Researcher: A tryptophan sits beside a tyrosine on one helix of the site, in our target, a DUF5071 domain-containing protein from Bacteroidota.

The target reads: MQPQLPKHKGDLEAIADLKNYSYEQVKPIVPELLTWLQDLNWPVAGPIALYLQSIAKHITDDIIAILRGQDEVWKYWLVLVFGTNATAPIDPKLLAEFKRIATQPTKAEIAEETQELALEVIKKTKT

The starting 75-residue minibinder reads: MEDEIVTKEEVIELLKEAKKENPKVFAGSSKKSFLEMVLYQMEKIELTKSDVEFRIEIFKALVKKGGPYYDPDDN

Modeller: That is target Trp77, touched by the binder's third helix, while its second helix lies against target Leu12. All structures here, and all verdicts on whether binding rises, falls or holds, are computed rather than measured. Each mutant of the binder is compared with the reference, the best design so far.

Researcher: What does Glu46→Leu do, in the loop between those binder helices?

Modeller: It ranks about the same, so the reference stays. Glutamate forms a salt bridge with target Lys19, which leucine only grazes. That charge pair appears dispensable.

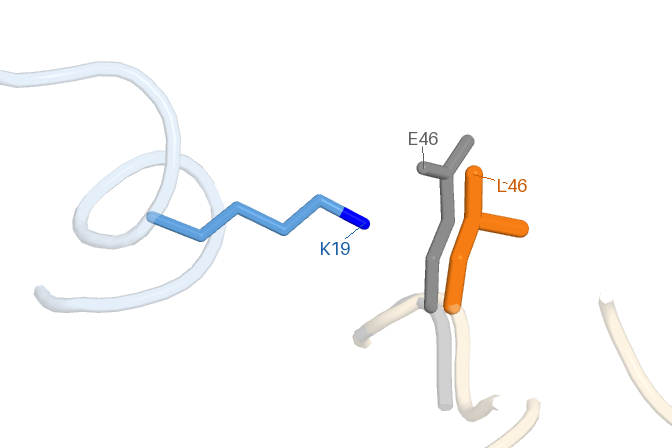
Glu46→Leu near target Lys19, with the old side chain gray, the new one orange and target residues blue. Each close-up shows one of several predicted models, with close polar atoms joined by dashes; the text counts only contacts that most of the models share.

Researcher: And Asp51→Ser + Ile58→Lys + Leu62→Phe + Tyr69→Pro?

Modeller: This mutant ranks far lower. In the reference, Asp51 meets target Leu50, Ile58 meets target Leu40, and Leu62 meets target Asn41 and Trp77, which leaves Tyr69 just brushing that asparagine. The mutant has no reliable placement. A charge beside Leu40 could be costly, but the swaps cannot be separated.

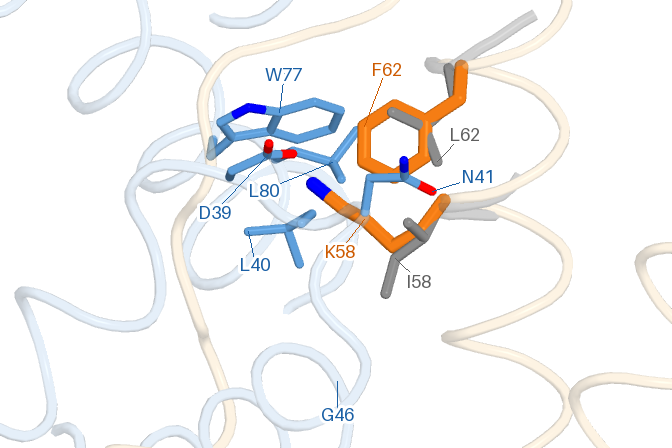
Leu62→Phe and Ile58→Lys overlaid on the reference pose, near target Leu40, Asn41 and Trp77.

Researcher: What about Phe54→Tyr, in the third helix?

Modeller: It ranks far lower, and its docking is uncertain. Phenylalanine nestles against target Ala49, Val81 and Asn85. Tyrosine adds only a hydroxyl, so I infer that this largely nonpolar spot lacks room or a hydrogen-bond partner for it.

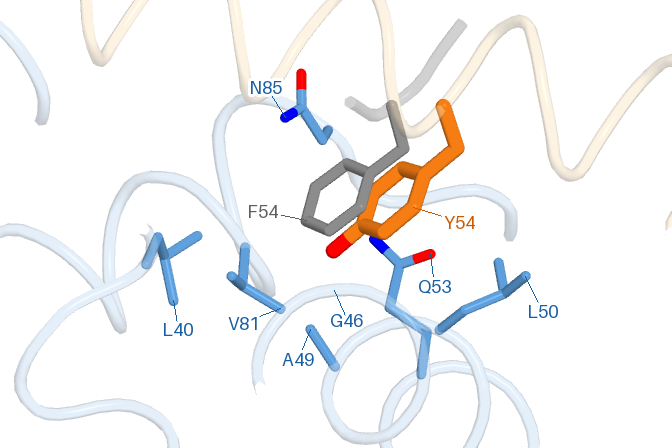
Phe54→Tyr among target Ala49, Leu50, Val81 and Asn85.

Researcher: How does Arg55→Tyr + Asp73→Tyr fare?

Modeller: It ranks higher and becomes the reference. Arg55 touches target Pro47, whereas Tyr55 lies on target Gly46 and Leu50, and binder Gln41 picks up the proline. A flat ring plausibly suits the surface that glycine leaves open. Position 73 makes no lasting contact either way, though its contribution is not tested separately.

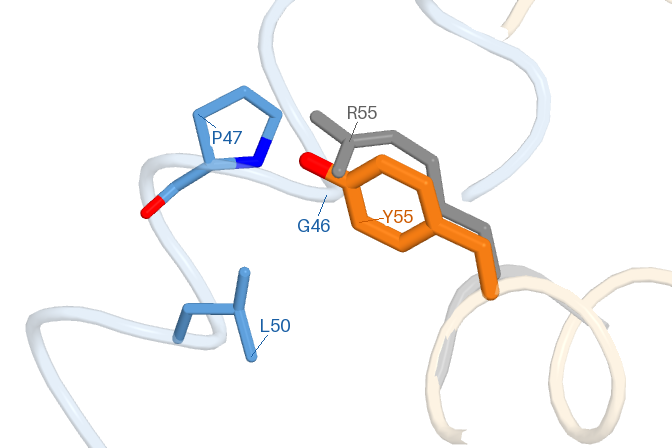
Arg55→Tyr beside target Gly46, Pro47 and Leu50.

Researcher: What happens with Ile58→Lys + Lys65→Phe, both in the third helix?

Modeller: The pair ranks far lower, with no dependable pose. In the reference, Lys65 lies along target Tyr76 and Trp77 and binds target Glu112 through a salt bridge and a backbone hydrogen bond. Phenylalanine can supply neither bond. Lys58 again brings charge toward target Leu40, so either swap could be responsible.

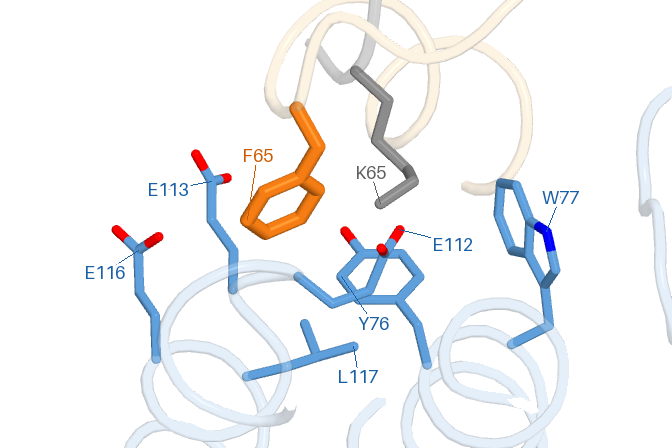
Lys65→Phe overlaid on the reference pose, near target Tyr76, Trp77 and Glu112.

Researcher: And Lys44→Arg + Glu57→Asp, one in each contacting helix?

Modeller: Together they rank lower. Arginine keeps the salt bridge to target Glu13 but leaves target Leu12. Asp57 hydrogen-bonds to target Asn85 where glutamate rested against it, and binder Phe54 loses target Gln53. Both charges are preserved, so lost packing may be the cost.

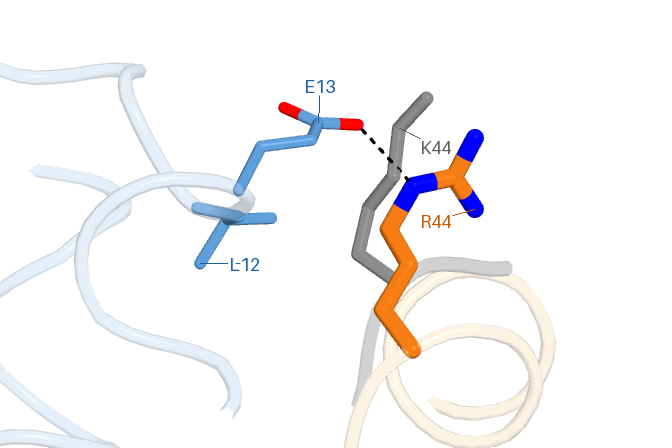
Lys44→Arg beside target Leu12 and Glu13.

Researcher: What does Lys65→Asp give?

Modeller: A mutant that ranks lower. Aspartate holds none of lysine's contacts with target Tyr76, Trp77 or Glu112, and binder Tyr70 slips off target Pro43. It is probably too short to reach the rings, and its charge would repel the glutamate.

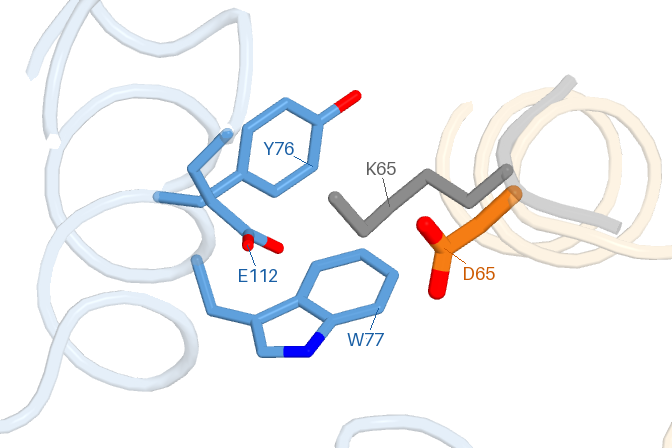
Lys65→Asp near target Tyr76, Trp77 and Glu112.

Researcher: And Lys65→Gln?

Modeller: That ranks level with the reference, which stays. Glutamine retains target Tyr76 but gives up Trp77 and Glu112. Binder Tyr40 gains a hydrogen bond to the backbone of target Gly10, while binder Tyr70 stops leaning on target Asn41. Apparently a neutral side chain reaching Tyr76 can do without the salt bridge.

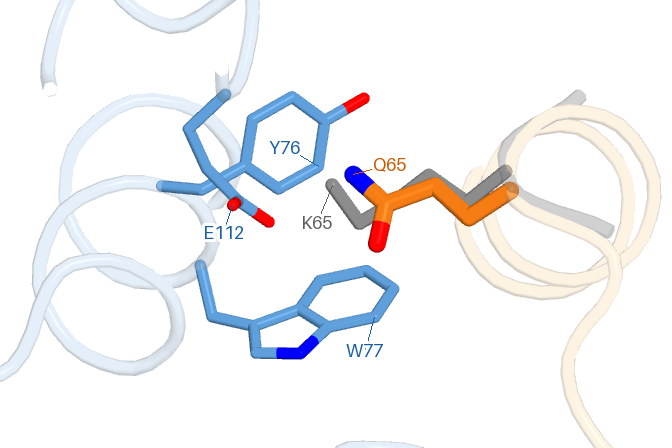
Lys65→Gln near target Tyr76, Trp77 and Glu112.

Researcher: How about Leu62→Arg + Tyr69→Pro?

Modeller: This combination ranks lower. Arginine keeps leucine's contacts with target Asn41 and Trp77, even hydrogen-bonding to the asparagine, but loses target Leu40. Proline drops tyrosine's faint touch on that asparagine. The new bond may not repay the lost nonpolar contact, though both swaps are in play.

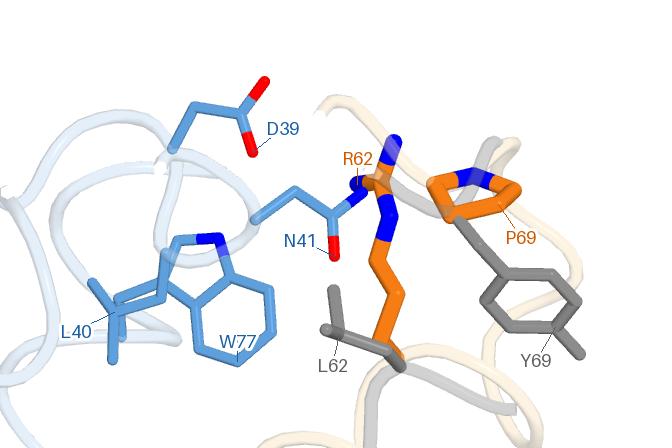
Leu62→Arg and Tyr69→Pro near target Leu40, Asn41 and Trp77.

Researcher: Where does Asp3→Asn + Gly28→Glu + Glu43→Asp + Tyr69→Pro land?

Modeller: Its rank is essentially unchanged, so nothing is kept. The first three positions have no stable target contact before or after, and Pro69 skims target Asn41 as tyrosine does. Proline seems tolerable here, which points toward Arg62 as the previous mutant's problem.

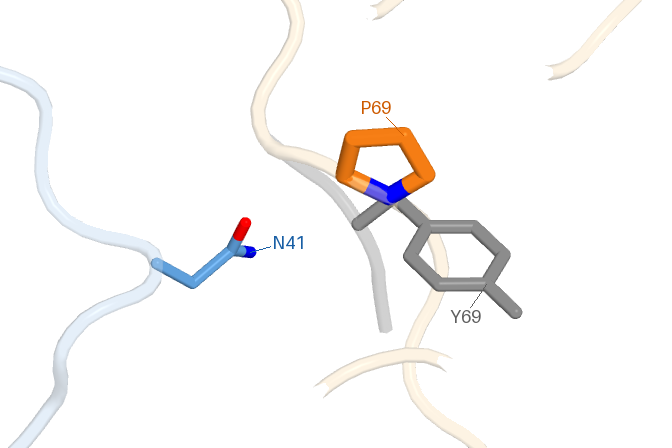
Tyr69→Pro beside target Asn41.

Researcher: What of Lys44→Leu + Ile58→Trp + Tyr69→His + Tyr70→Leu?

Modeller: It ranks far lower. Leu44 touches target Leu12 and Glu13 without the salt bridge, Trp58 spreads beyond target Leu40 to Ala45 and Gly46, and His69 settles on target Asn41. Leu70 loses tyrosine's hold on target Asn41 and Pro43. Binder Gln41 and Ile45 also shed contacts. The bulky tryptophan may wedge the helices out of place, but no swap is isolated.

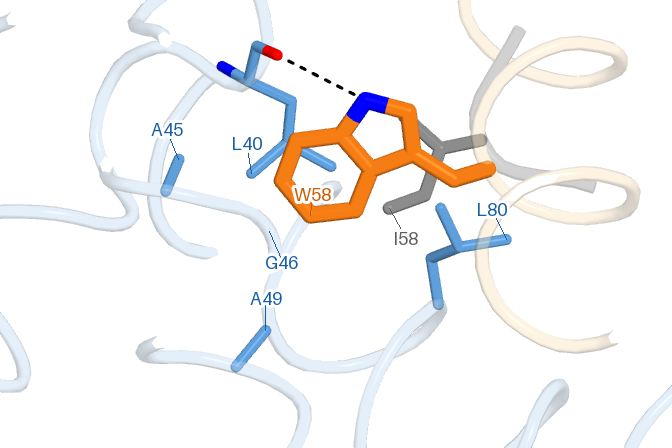
Ile58→Trp among target Leu40, Ala45 and Gly46.

Researcher: And Glu46→Asp + Glu57→Tyr + Ile58→Thr + Tyr69→His?

Modeller: These rank lower. Asp46 hardly reaches target Lys19, and His69 makes no consistent contact. Tyr57 keeps target Asn85, adds Leu80 and hydrogen-bonds to Thr84, while Thr58 stays on target Leu40. However, binder Phe54 loses target Gln53 and Val81. Threonine's polarity beside a leucine is one possible cost.

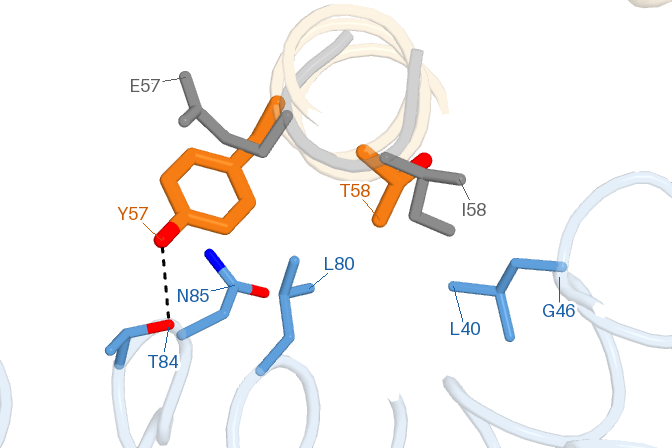
Glu57→Tyr and Ile58→Thr near target Leu40, Leu80, Thr84 and Asn85.

Researcher: What does Lys44→Tyr do by itself?

Modeller: It ranks higher and is carried forward. The salt bridge to target Glu13 goes, and the ring covers both that residue and target Leu12. Binder Met37 gains target Pro43, and binder Tyr40 hydrogen-bonds to the backbone of target Gly10. Broad packing seems worth more than charge here. Leucine touches the same pair, but its companion swaps obscure the comparison.

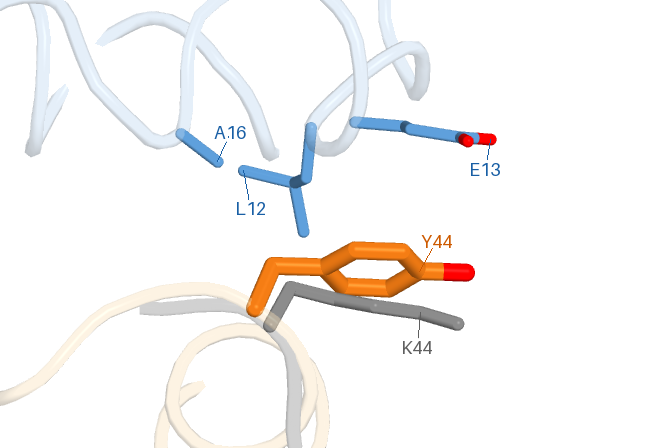
Lys44→Tyr beside target Leu12, Glu13 and Ala16.

Researcher: And Asn75→Gln, at the binder's tail?

Modeller: The ranking holds steady, and the reference stays. Asparagine scarcely reaches target Lys9 and glutamine has no regular partner, so little is at stake.

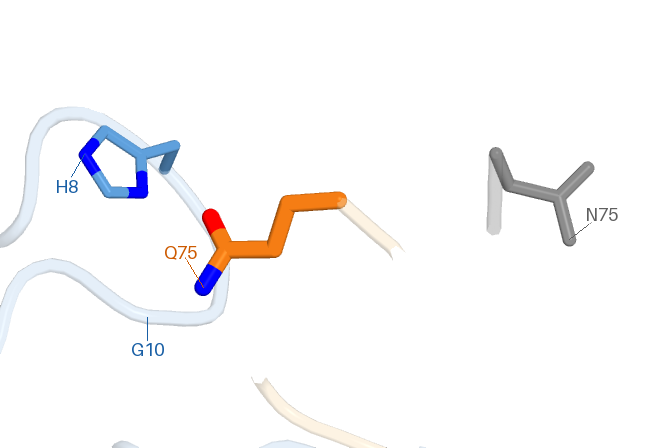
Asn75→Gln near target His8 and Gly10, with the earlier binder overlaid on the new pose.

Researcher: How does Ile45→Met + Asp51→Glu + Ile58→Val + Gly67→Lys compare?

Modeller: It ranks higher, and all four swaps join the reference. Met45 keeps target Pro47 and trades Ala16 for Leu12. Glu51 and Val58 retain target Leu50 and Leu40 respectively, and Lys67 comes just within reach of target Asp39 and Val73. Binder Tyr69 now rests on target Asn41, while binder Tyr70 bonds backbone to backbone with that asparagine and gains target Trp42. Binder Phe54 loses target Gln53 and Val81, so that loss need not be harmful. A better-seated tail may help, but no single swap can take credit.

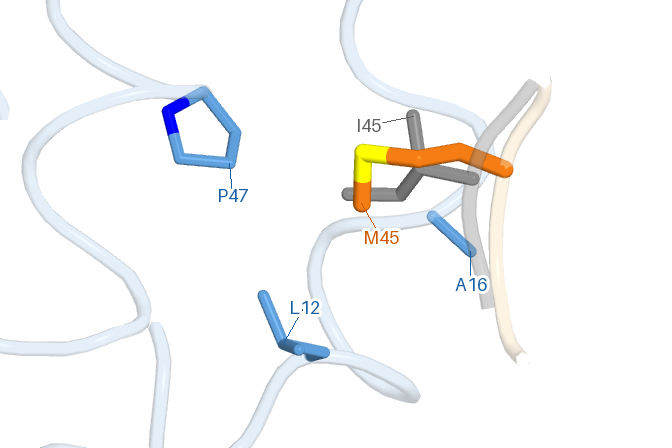
Ile45→Met among target Leu12, Ala16 and Pro47.

Researcher: What about Leu62→Arg + Asn75→Gln?

Modeller: This mutant ranks lower. Arginine hydrogen-bonds to target Asn41 but loses leucine's contacts with target Leu40 and Trp77, and Gln75 only grazes target Lys9. Binder Lys64 loses its salt bridge to target Glu113, and binder Pro68 and Tyr69 release target Asn41. Since Gln75 alone made no difference earlier, arginine is the likely cause.

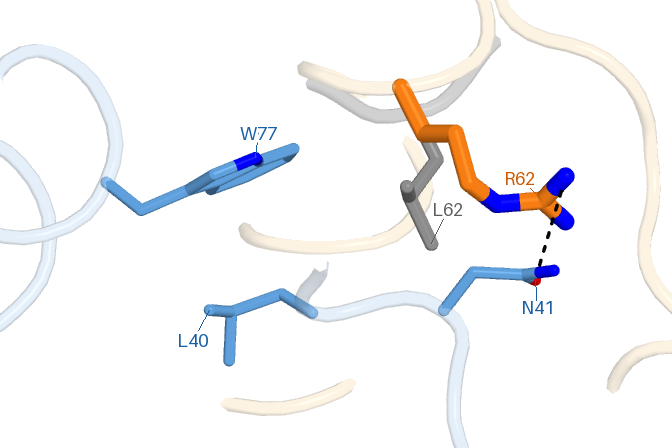
Leu62→Arg near target Leu40, Asn41 and Trp77.

Researcher: And Met37→Gln, in the second helix?

Modeller: It ranks lower too. Methionine rests on target Pro43, while glutamine merely skims target Asn41, Trp42 and Pro43. Binder Tyr70 loses its backbone-to-backbone bond with that asparagine, although binder Phe54 regains target Val81. A polar amide is presumably a poorer cover for the proline ring.

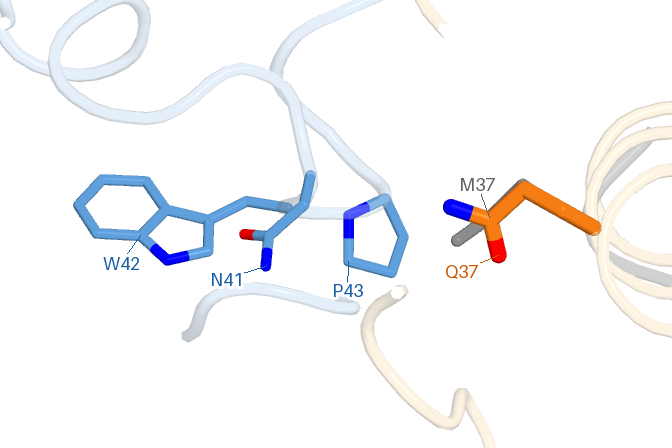
Met37→Gln near target Asn41, Trp42 and Pro43.

Researcher: Which design comes out best overall?

Modeller: The one carrying Lys44→Tyr + Ile45→Met + Asp51→Glu + Arg55→Tyr + Ile58→Val + Gly67→Lys + Asp73→Tyr. It ranks far higher than the start, with a confidently predicted interface.

Its sequence is: MEDEIVTKEEVIELLKEAKKENPKVFAGSSKKSFLEMVLYQMEYMELTKSEVEFYIEVFKALVKKGKPYYDPYDN

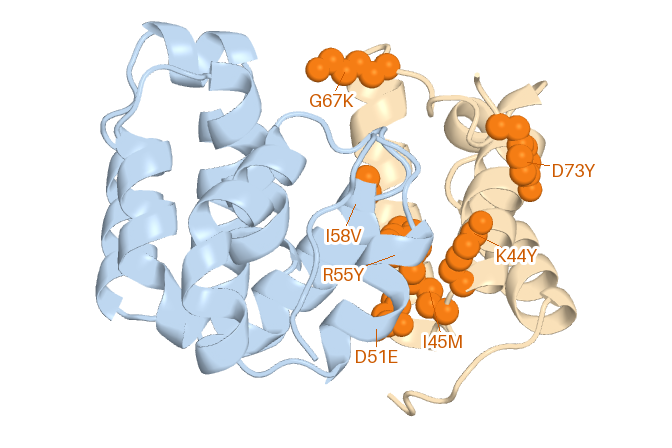
The final complex, with the target pale blue, the binder pale orange and side chains that differ from the start as orange spheres.

Researcher: So what does this target want from a binder?

Modeller: The predictions favor well-fitted nonpolar and aromatic side chains. On the binder, that means Phe54 against target Ala49, Leu62 against target Leu40 and Trp77, Met37 on target Pro43, and Tyr44 over target Leu12 and Glu13. Tyr55 on target Gly46 and Leu50, Met45 by target Leu12, and a compact hydrophobe at binder position 58 also fit, though their support comes from combined swaps. Binder Tyr40, Gln41 and Tyr70 add hydrogen bonds to the target's backbone.

Charge pairs seem more negotiable. Binder Lys64 and Lys65 meet the target's Glu112, Glu113 and Glu116 patch, yet glutamine serves at 65, and binder Glu46 can give up its salt bridge.

On the binder, the predictions argue against tyrosine at 54, glutamine at 37, aspartate at 65 and arginine at 62, and, less certainly, against charged, polar or bulky residues at 58.